The target was the death on curing protein (Doc toxin) from Actinomycetes.

Target sequence: MTYLIVLGGDAEDDIVGILEWSVNHFGSSVRDGYLALIEAVLARIADDPELPGSRDRDDLGLGLRTVHLRTGRDEVSPAVRRIANPRHFVVYRQVDEVIEVVRLLHDAMHIPARRILE

Starting antibody Fv: VH: QVQLVQSGAEVKKPGASVKVSCKASGYTFLYYYINWVRQAPRQGLEWMGMIEATFGNTRYAQKFKDRVTMTRDTSTSTVYMELSSLRSEDTAVYYCARASDEIGIKVGLDYWGQGTLVTVSS VL: DIVMTQTPLSLSVTPGQPASISCRSSESLLDENDFSLLYWYLHKPGQPPQLLIYLVSERASGVPDRFSGSGSGTDFTLKISRVEAEDVGVYYCMQQLQPPHTFGGGTKVEIK

Predicted structure:
């Protein structure tokens, strides 16, 4: 069963910022590799919102889950630059048949409860 | 704008300790390692170690492992480097420098503090 | 530890002339992302060191295009196409592949 993925406005901003930083510092092949990795993880969430490596994060907000981008490294085409040590996790929630992506956050970030939704 | 502001110059006797501070501003403190690099008179740059801001994990160069301690205070965005059992050869300018790992690819030491002169003399 | 060897130890350059600095590492600096983790810093008199070049060839923000980096494996080069007075200082290569991160011994660049 495949769910529809919808990017929230904050998640779109997070992705744009990550990709702009990537191209500005390392060029388009790195940006494209990181984008492909994000897309691979989103596809896995769409296939199974409770995929291996995901966490229930009701402490961050009701119904939230997280999964780290590292879980998708092997799902990316070898024709695209490999990002071996990605630094972000995806924050998402399921509402009926839709998965809303709320944020992409750096894994060094200490995430206090409830700040994610504000 | 990114800034790293270090504490002022220190004069110490052999056997004492020194603790240098490095206050960060203008960026998300938790995303970045802080590295410490020193330069003794007429010498090159020497890497001492680094601290990861979120969890305080450290890596030290073997030369300093038994004498250096790096800590941070996330509430003030400040990193500290303490060097104990000082010797005259520890006389140097000590720099803190930011290292980015935004996407798992290292940019290098992109912003540096102004430096702190530590003089060890009898 | 990865040893970084720079040559020459010093350069005296007429303004407007090119300069070239060599850096050799004792081991390959290639990481698992296929980048060589080689960086160049300039330490000008009275200032802290500044990042010039990252990942062998990428200029840091605000660095003029007269600076260029090249190399692969264990051999790397920094070139200044036309040396200017503000380029005076000591140039260091650095590896960031594995701790302890290590610097080359430095190359002092002077005018005249």
């Amino acid at each position: 069963m495949t769910y529809l993925i919808v990017l929230g406005g904050d998640a779109e901003d997070d992705i744009v910022g990550i990709l702009e930083w990537s191209v500005n510092h390392f060029g388009s092949s790195v940006r494209d590799g990181y984008l492909a990795l994000i897309e691979a993880v989103l596809a896995r969430i769409a296939d199974d919102p409770e995929l291996p490596g995901s966490r229930d994060r009701d402490d961050l907000g009701l119904g939230l889950r997280t999964v780290h981008l590292r879980t998708g490294r092997d799902e990316v085409s070898p024709a695209v630059r490999r990002i071996a040590n990605p630094r972000h996790f995806v924050v998402y929630r399921q509402v009926d048949e839709v998965i809303e992506v709320v944020r992409l956050l750096h894994d060094a970030m200490h995430i206090p409860a409830r700040r994610i939704l504000e | 704008q990114v800034q790293l502001v270090q504490s002022g110059a220190e004069v110490k006797k052999p056997g004492a300790s020194v603790k240098v501070s490095c206050k960060a501003s203008g960026y998300t403190f938790l995303y970045y390692y802080i590295n410490w690099v020193r330069q003794a008179p007429r010498q090159g740059l020497e890497w001492m170690g680094m601290i990861e801001a979120t969890f305080g994990n450290t890596r030290y160069a073997q030369k300093f492992k038994d004498r250096v301690t790096m800590t941070r205070d996330t509430s003030t965005s400040t990193v500290y480097m303490e060097l104990s059992s000082l010797r005259s050869e520890d006389t140097a300018v000590y720099y803190c420098a930011r290292a980015s790992d935004e996407i798992g690819i290292k940019v290098g030491l992109d912003y540096w503090g102004q430096g702190t002169l530590v003089t060890v003399s009898s | 530890d990865i040893v970084m060897t720079q040559t020459p130890l010093s350069l005296s350059v007429t303004p407007g002339q090119p300069a070239s600095i060599s850096c050799r590492s004792s081991e390959s600096l290639l990481d698992e992302n296929d980048f060589s983790l080689l960086y160049w810093y300039l330490h000008k008199p009275g200032q802290p060191p500044q990042l010039l070049i990252y990942l062998v060839s990428e200029r840091a923000s605000g660095v003029p295009d007269r600076f260029s980096g090249s190399g692969s494996g264990t051999d790397f080069t920094l070139k200044i196409s036309r040396v200017e007075a503000e380029d005076v200082g000591v140039y260091y290569c650095m590896q960031q592949l594995q701790p302890p991160h290590t610097f080359g011994g430095g190359t002092k660049v002077e005018i005249k």

All structures and binding effects described here were predicted by computation, and none was measured at the bench.

The first variant carried Y31→N/E102→H in the heavy chain (HC; the light chain is LC, and each chain is numbered sequentially). HC Y31, in CDR-H1, lay against target H106 and M109, while HC E102, in CDR-H3, rested on target W21 and made a backbone hydrogen bond to H106. Next to the starting design, this variant was predicted to bind worse, and it was set aside. It gave no reliable model of the complex. Losing the aromatic surface at HC 31 may have mattered, but the two mutations could not be separated.

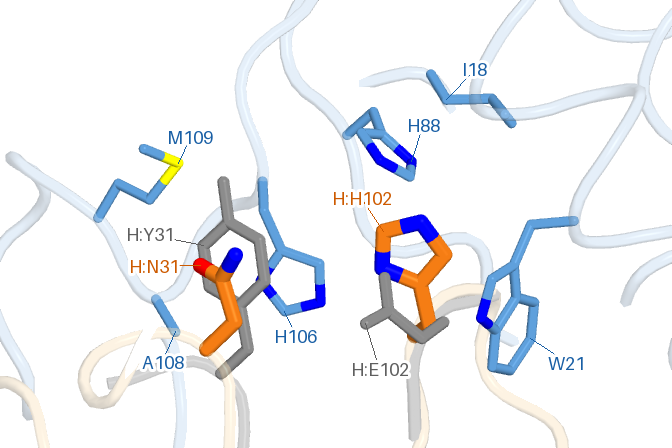
HC Y31→N/E102→H near target W21, H88, H106 and M109, with old side chains in gray, new ones in orange and target residues in blue. Only one of the repeated predictions is pictured each time, with dashes for its possible hydrogen bonds; a bond that most other predictions lack is treated as absent in the text.

The next variant paired HC V107→M with LC E58→K. HC V107, in CDR-H3, touched target W21, H25 and F26, all helical residues, whereas LC E58, in CDR-L2, had no consistent partner. Taken as a pair, the mutations were predicted to tighten binding, and this variant became the current lead. The methionine kept the same neighbors, and the lysine now lay against target F26 and hydrogen-bonded to its backbone. Either the new lysine contact or a closer fit of flexible methionine among the rings could have accounted for the gain.

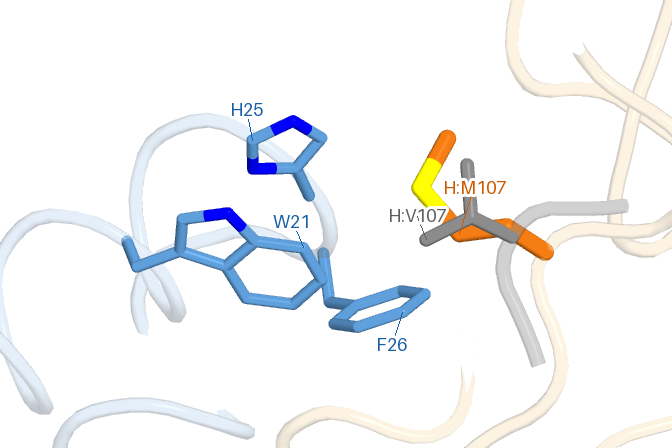
HC V107→M beside target W21, H25 and F26.

HC G104→L put a side chain on a CDR-H3 glycine that only grazed target N85 and R87. Predicted binding deteriorated sharply versus the current lead, and the Fv could not be placed with confidence. Leucine probably either lacked room or disfavored a backbone conformation that glycine adopts easily.

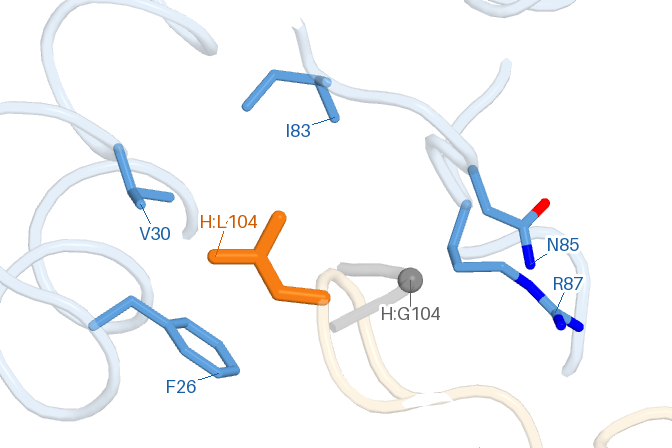
HC G104→L with target F26, V30, I83, N85 and R87.

HC I103→F/LC F35→I changed two hydrophobic contacts. HC I103, in CDR-H3, sat among target S22, F26 and Y34, and LC F35, in CDR-L1, leaned on target V30 and R81. Incorporating both was expected to reduce affinity greatly. No dependable bound structure emerged. Since both sites stayed nonpolar, shape seemed to matter at one or both of them.

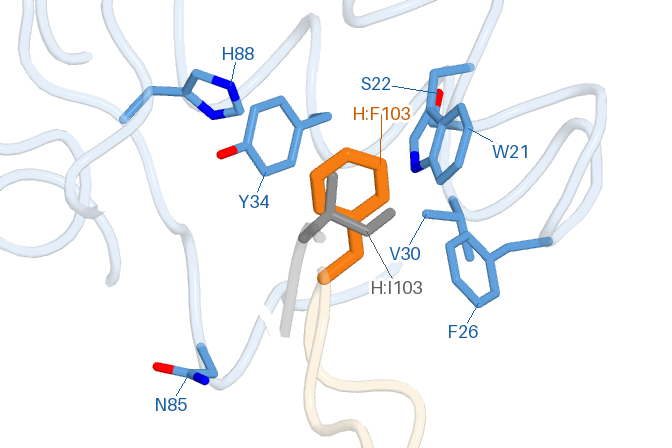
HC I103→F among target W21, S22, F26, V30 and Y34.

LC N33→F replaced a CDR-L1 asparagine that held a target loop, hydrogen-bonding through its own backbone to R81 and also to the backbone of A84. Compared with the current lead, the variant was modelled as a far weaker binder, with no well-defined position on the target. A phenyl ring cannot reproduce the hydrogen bonding of an amide, so the link to target A84 was probably lost.

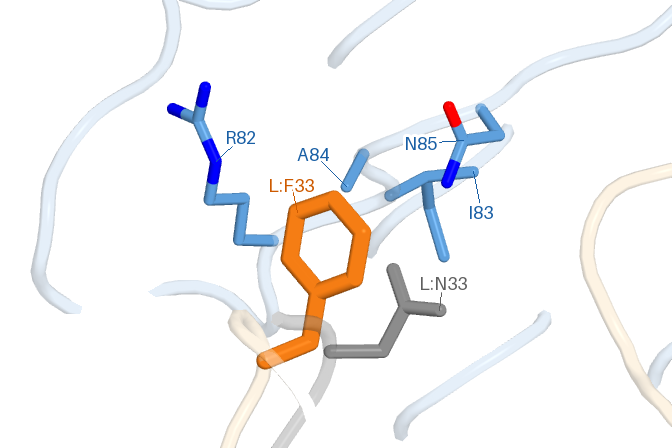
LC N33→F, overlaid on the earlier design's pose, beside target R82, I83, A84 and N85.

HC D101→S/I103→W came next, both in CDR-H3. HC D101 lay against target R87, formed a salt bridge with it and made backbone hydrogen bonds to R87 and H106. HC I103 occupied its site at target S22, F26 and Y34. Taken together, the mutations gave an Fv predicted to bind much less tightly than the current lead, and its contacts could not be trusted. Serine removed the charge and tryptophan added considerable bulk, and either might have been enough.

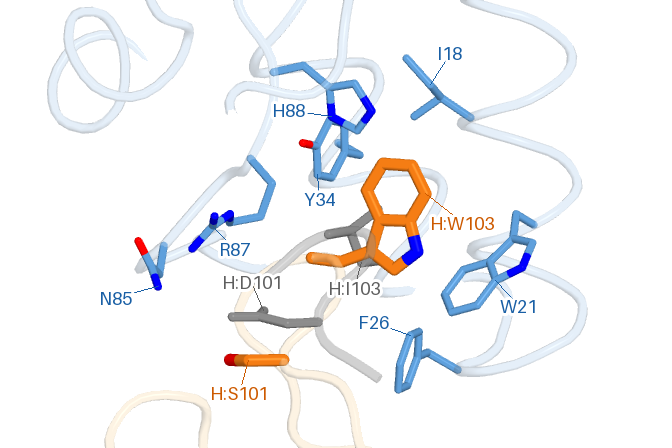
HC D101→S/I103→W with target W21, F26, Y34, R87 and H88.

LC Y54→I altered a framework tyrosine that rested against target H25 and F26 and hydrogen-bonded to the H25 backbone. Computed binding fell steeply versus the current lead, leaving no convincing model of the complex. Isoleucine has neither the ring nor the hydroxyl, and likely could not replace the tyrosine's packing or its polar contact.

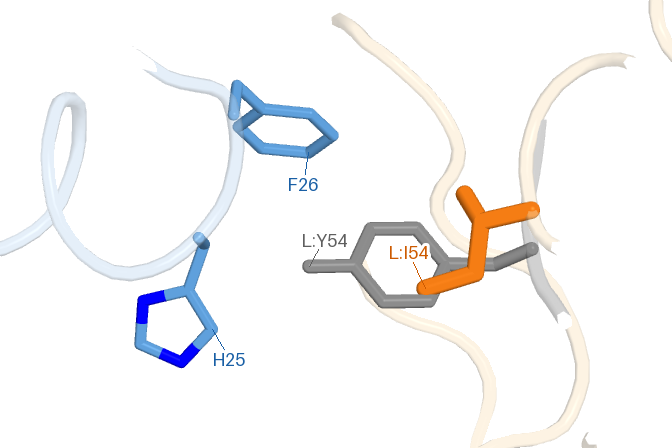
LC Y54→I next to target H25 and F26.

HC E102→Y changed the glutamate that lay on target W21 and bonded through its backbone to H106. Incorporating it was predicted to boost affinity, and the variant became the current lead. The tyrosine kept both interactions and also packed against target H88 and H106. Nearby, HC I103 picked up target W21 as HC M107 lost it, and HC D101 gave up its backbone bond to target R87. A patch of tryptophan and histidine rings plausibly suited a broad aromatic side chain better than a carboxylate. Histidine here had been part of a variant predicted to be weaker, but it is smaller and more polar, and it came with HC Y31→N.

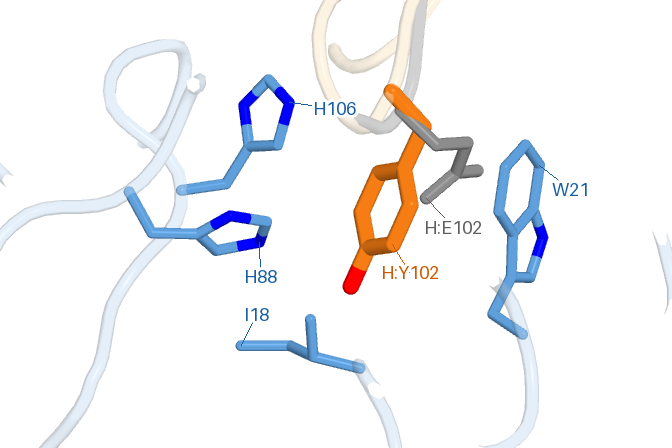
HC E102→Y among target I18, W21, H88 and H106.

HC G104→Y placed an aromatic ring at the glycine that skimmed target N85 and R87. Next to the current lead, the variant was computed to bind far worse, and no clear binding mode emerged. With leucine and tyrosine behaving alike, the likely problem was bulk or the loss of glycine's backbone freedom.

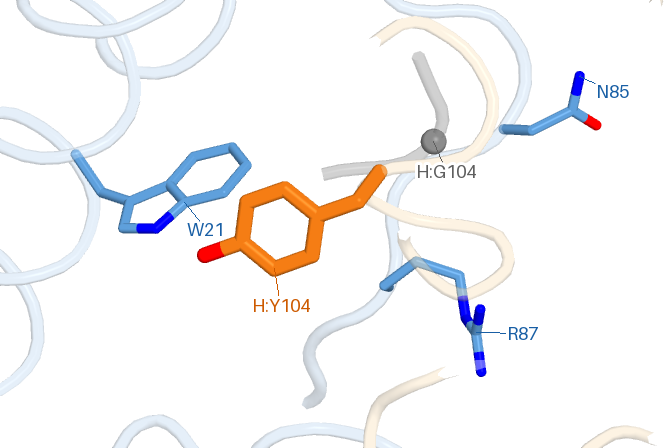
HC G104→Y, superimposed on the earlier design's pose, with target W21, N85 and R87.

HC S100→V replaced a CDR-H3 serine that only brushed target W21. On its own, this mutation was predicted to give tighter binding than the current lead, and it was carried forward. The valine packed against target W21, while HC I103 lost its contact there. HC F55 also came to rest on target A108, and HC D101 made closer contact with target R87 and, by a backbone hydrogen bond, with H106. A small nonpolar side chain probably matched the indole better than a hydroxyl did, and the adjustments elsewhere may have helped.

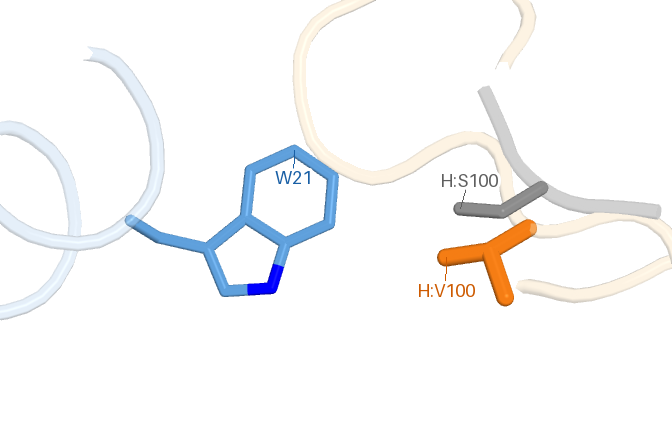
HC S100→V beside target W21.

LC N33→R exchanged the asparagine bonded to target R81 and A84 for a long, positively charged residue. Modelled binding deteriorated severely versus the current lead, and the bound arrangement was uncertain. Repulsion from target R81 and R82 may have contributed. Uncharged phenylalanine had also fared badly, however, so the simpler inference was that this loop needed a compact hydrogen-bonding partner.

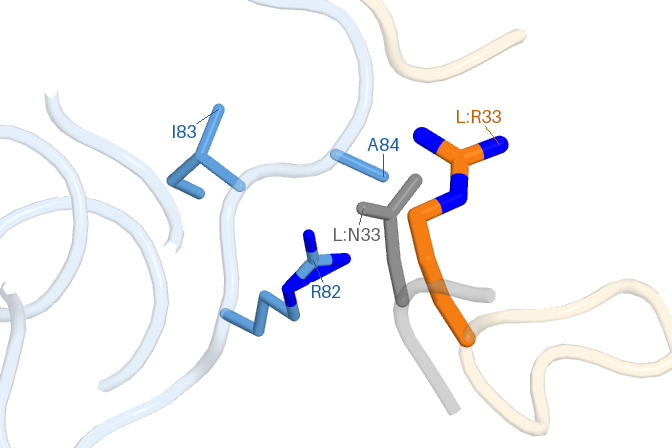
LC N33→R near target R82, I83 and A84.

HC D101→I/LC F35→Y changed the aspartate that paired with target R87 and bonded to H106, along with the phenylalanine lying on target V30 and R81. Introducing the pair was expected to cut affinity substantially. There was no trustworthy structure to inspect. Isoleucine cannot form the salt bridge, which fitted the result of the earlier variant containing HC D101→S, but the added hydroxyl at LC 35 could also have been costly.

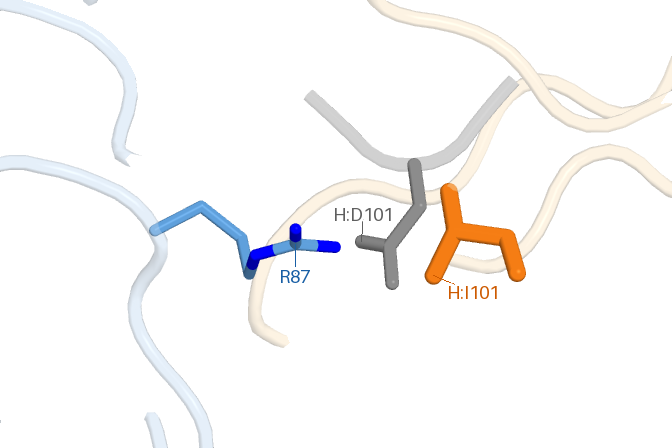
HC D101→I, laid onto the earlier design's pose, with target R87.

HC T54→V swapped a hydroxyl for a methyl group in CDR-H2, where the threonine touched target A108 and hydrogen-bonded to its backbone. Set beside the current lead, the variant was predicted to bind worse. Valine still touched target A108, but the hydrogen bond was gone. HC F55 also came away from target A108 and HC D101 stopped packing against target R87, while HC I103 regained target W21. Because threonine and valine are so close in shape, the hydroxyl was the likely difference.

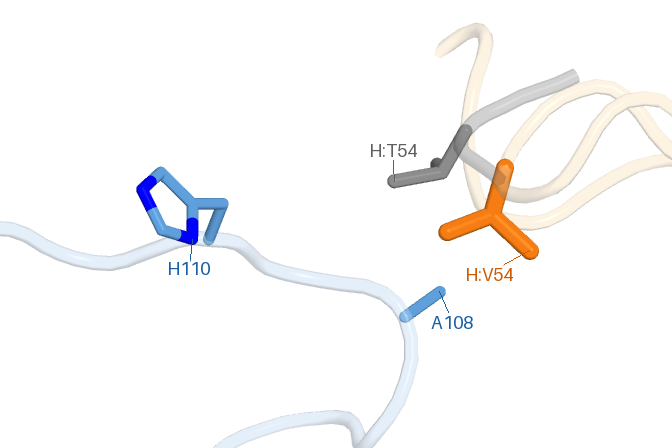
HC T54→V near target A108 and H110.

HC M107→L/LC F35→I replaced the methionine lying across target W21, H25 and F26 and the phenylalanine against target V30 and R81. In combination, the mutations were computed to bind the target far less tightly than the current lead did, without a credible docked structure. Branched leucine may have fitted less well than methionine. Every variant altering LC F35 had also done very poorly, which cast suspicion on that change, although it was never tested alone.

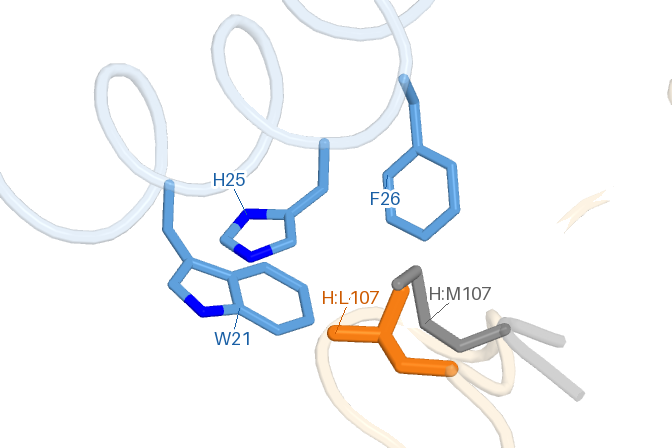
HC M107→L against target W21, H25 and F26.

LC D34→T/Y54→P changed a CDR-L1 aspartate in marginal contact with target R81 and the framework tyrosine on target H25 and F26. Predicted binding dropped far below that of the current lead, and the complex could not be modelled reliably. Losing the tyrosine was the likelier cause, given the effect of LC Y54→I alone, and proline may also have strained the framework. The contribution of LC D34→T remained unknown.

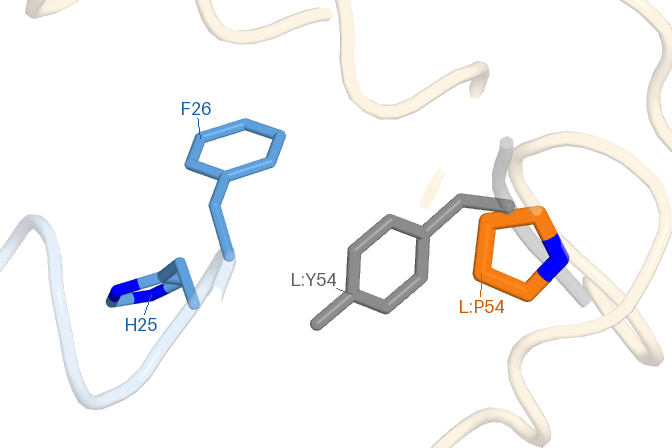
LC Y54→P beside target H25 and F26.

The best design overall carried HC S100→V/E102→Y/V107→M and LC E58→K. It was predicted to bind far better than the starting Fv, through a confidently modelled interface in which HC Y102 also reached target I18.

Final Fv: VH: QVQLVQSGAEVKKPGASVKVSCKASGYTFLYYYINWVRQAPRQGLEWMGMIEATFGNTRYAQKFKDRVTMTRDTSTSTVYMELSSLRSEDTAVYYCARAVDYIGIKMGLDYWGQGTLVTVSS VL: DIVMTQTPLSLSVTPGQPASISCRSSESLLDENDFSLLYWYLHKPGQPPQLLIYLVSKRASGVPDRFSGSGSGTDFTLKISRVEAEDVGVYYCMQQLQPPHTFGGGTKVEIK

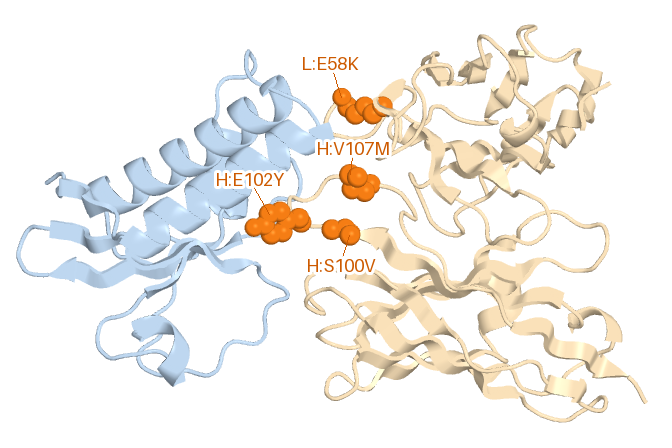
The whole final complex, with the target in pale blue, the binder in pale orange and the side chains that differ from the start as orange spheres.

The predictions favored a binder whose CDR-H3 covered the target's aromatic helical surface with nonpolar side chains of well-matched shape. That meant valine at HC 100 on target W21, tyrosine at HC 102 among target I18, W21, H88 and H106, and isoleucines at HC 103 and 105 around target F26, V30 and Y34. Methionine at HC 107 and lysine at LC 58, favored as a pair, joined LC Y54 and L55 around target F26.

Around that core, the favored design kept hydrogen bonds to the target backbone, from HC T54 to A108, LC N33 to A84 and LC Y54 to H25, each supported by a single mutation. It also kept the acidic HC D101 opposite target R87 and the aromatic HC Y31 and LC F35, although the evidence for those came only from paired mutations. The predictions argued against a bulky residue at HC G104 or LC N33, against stripping away these hydrogen-bonding groups and, less directly, against enlarging HC I103 to an aromatic ring.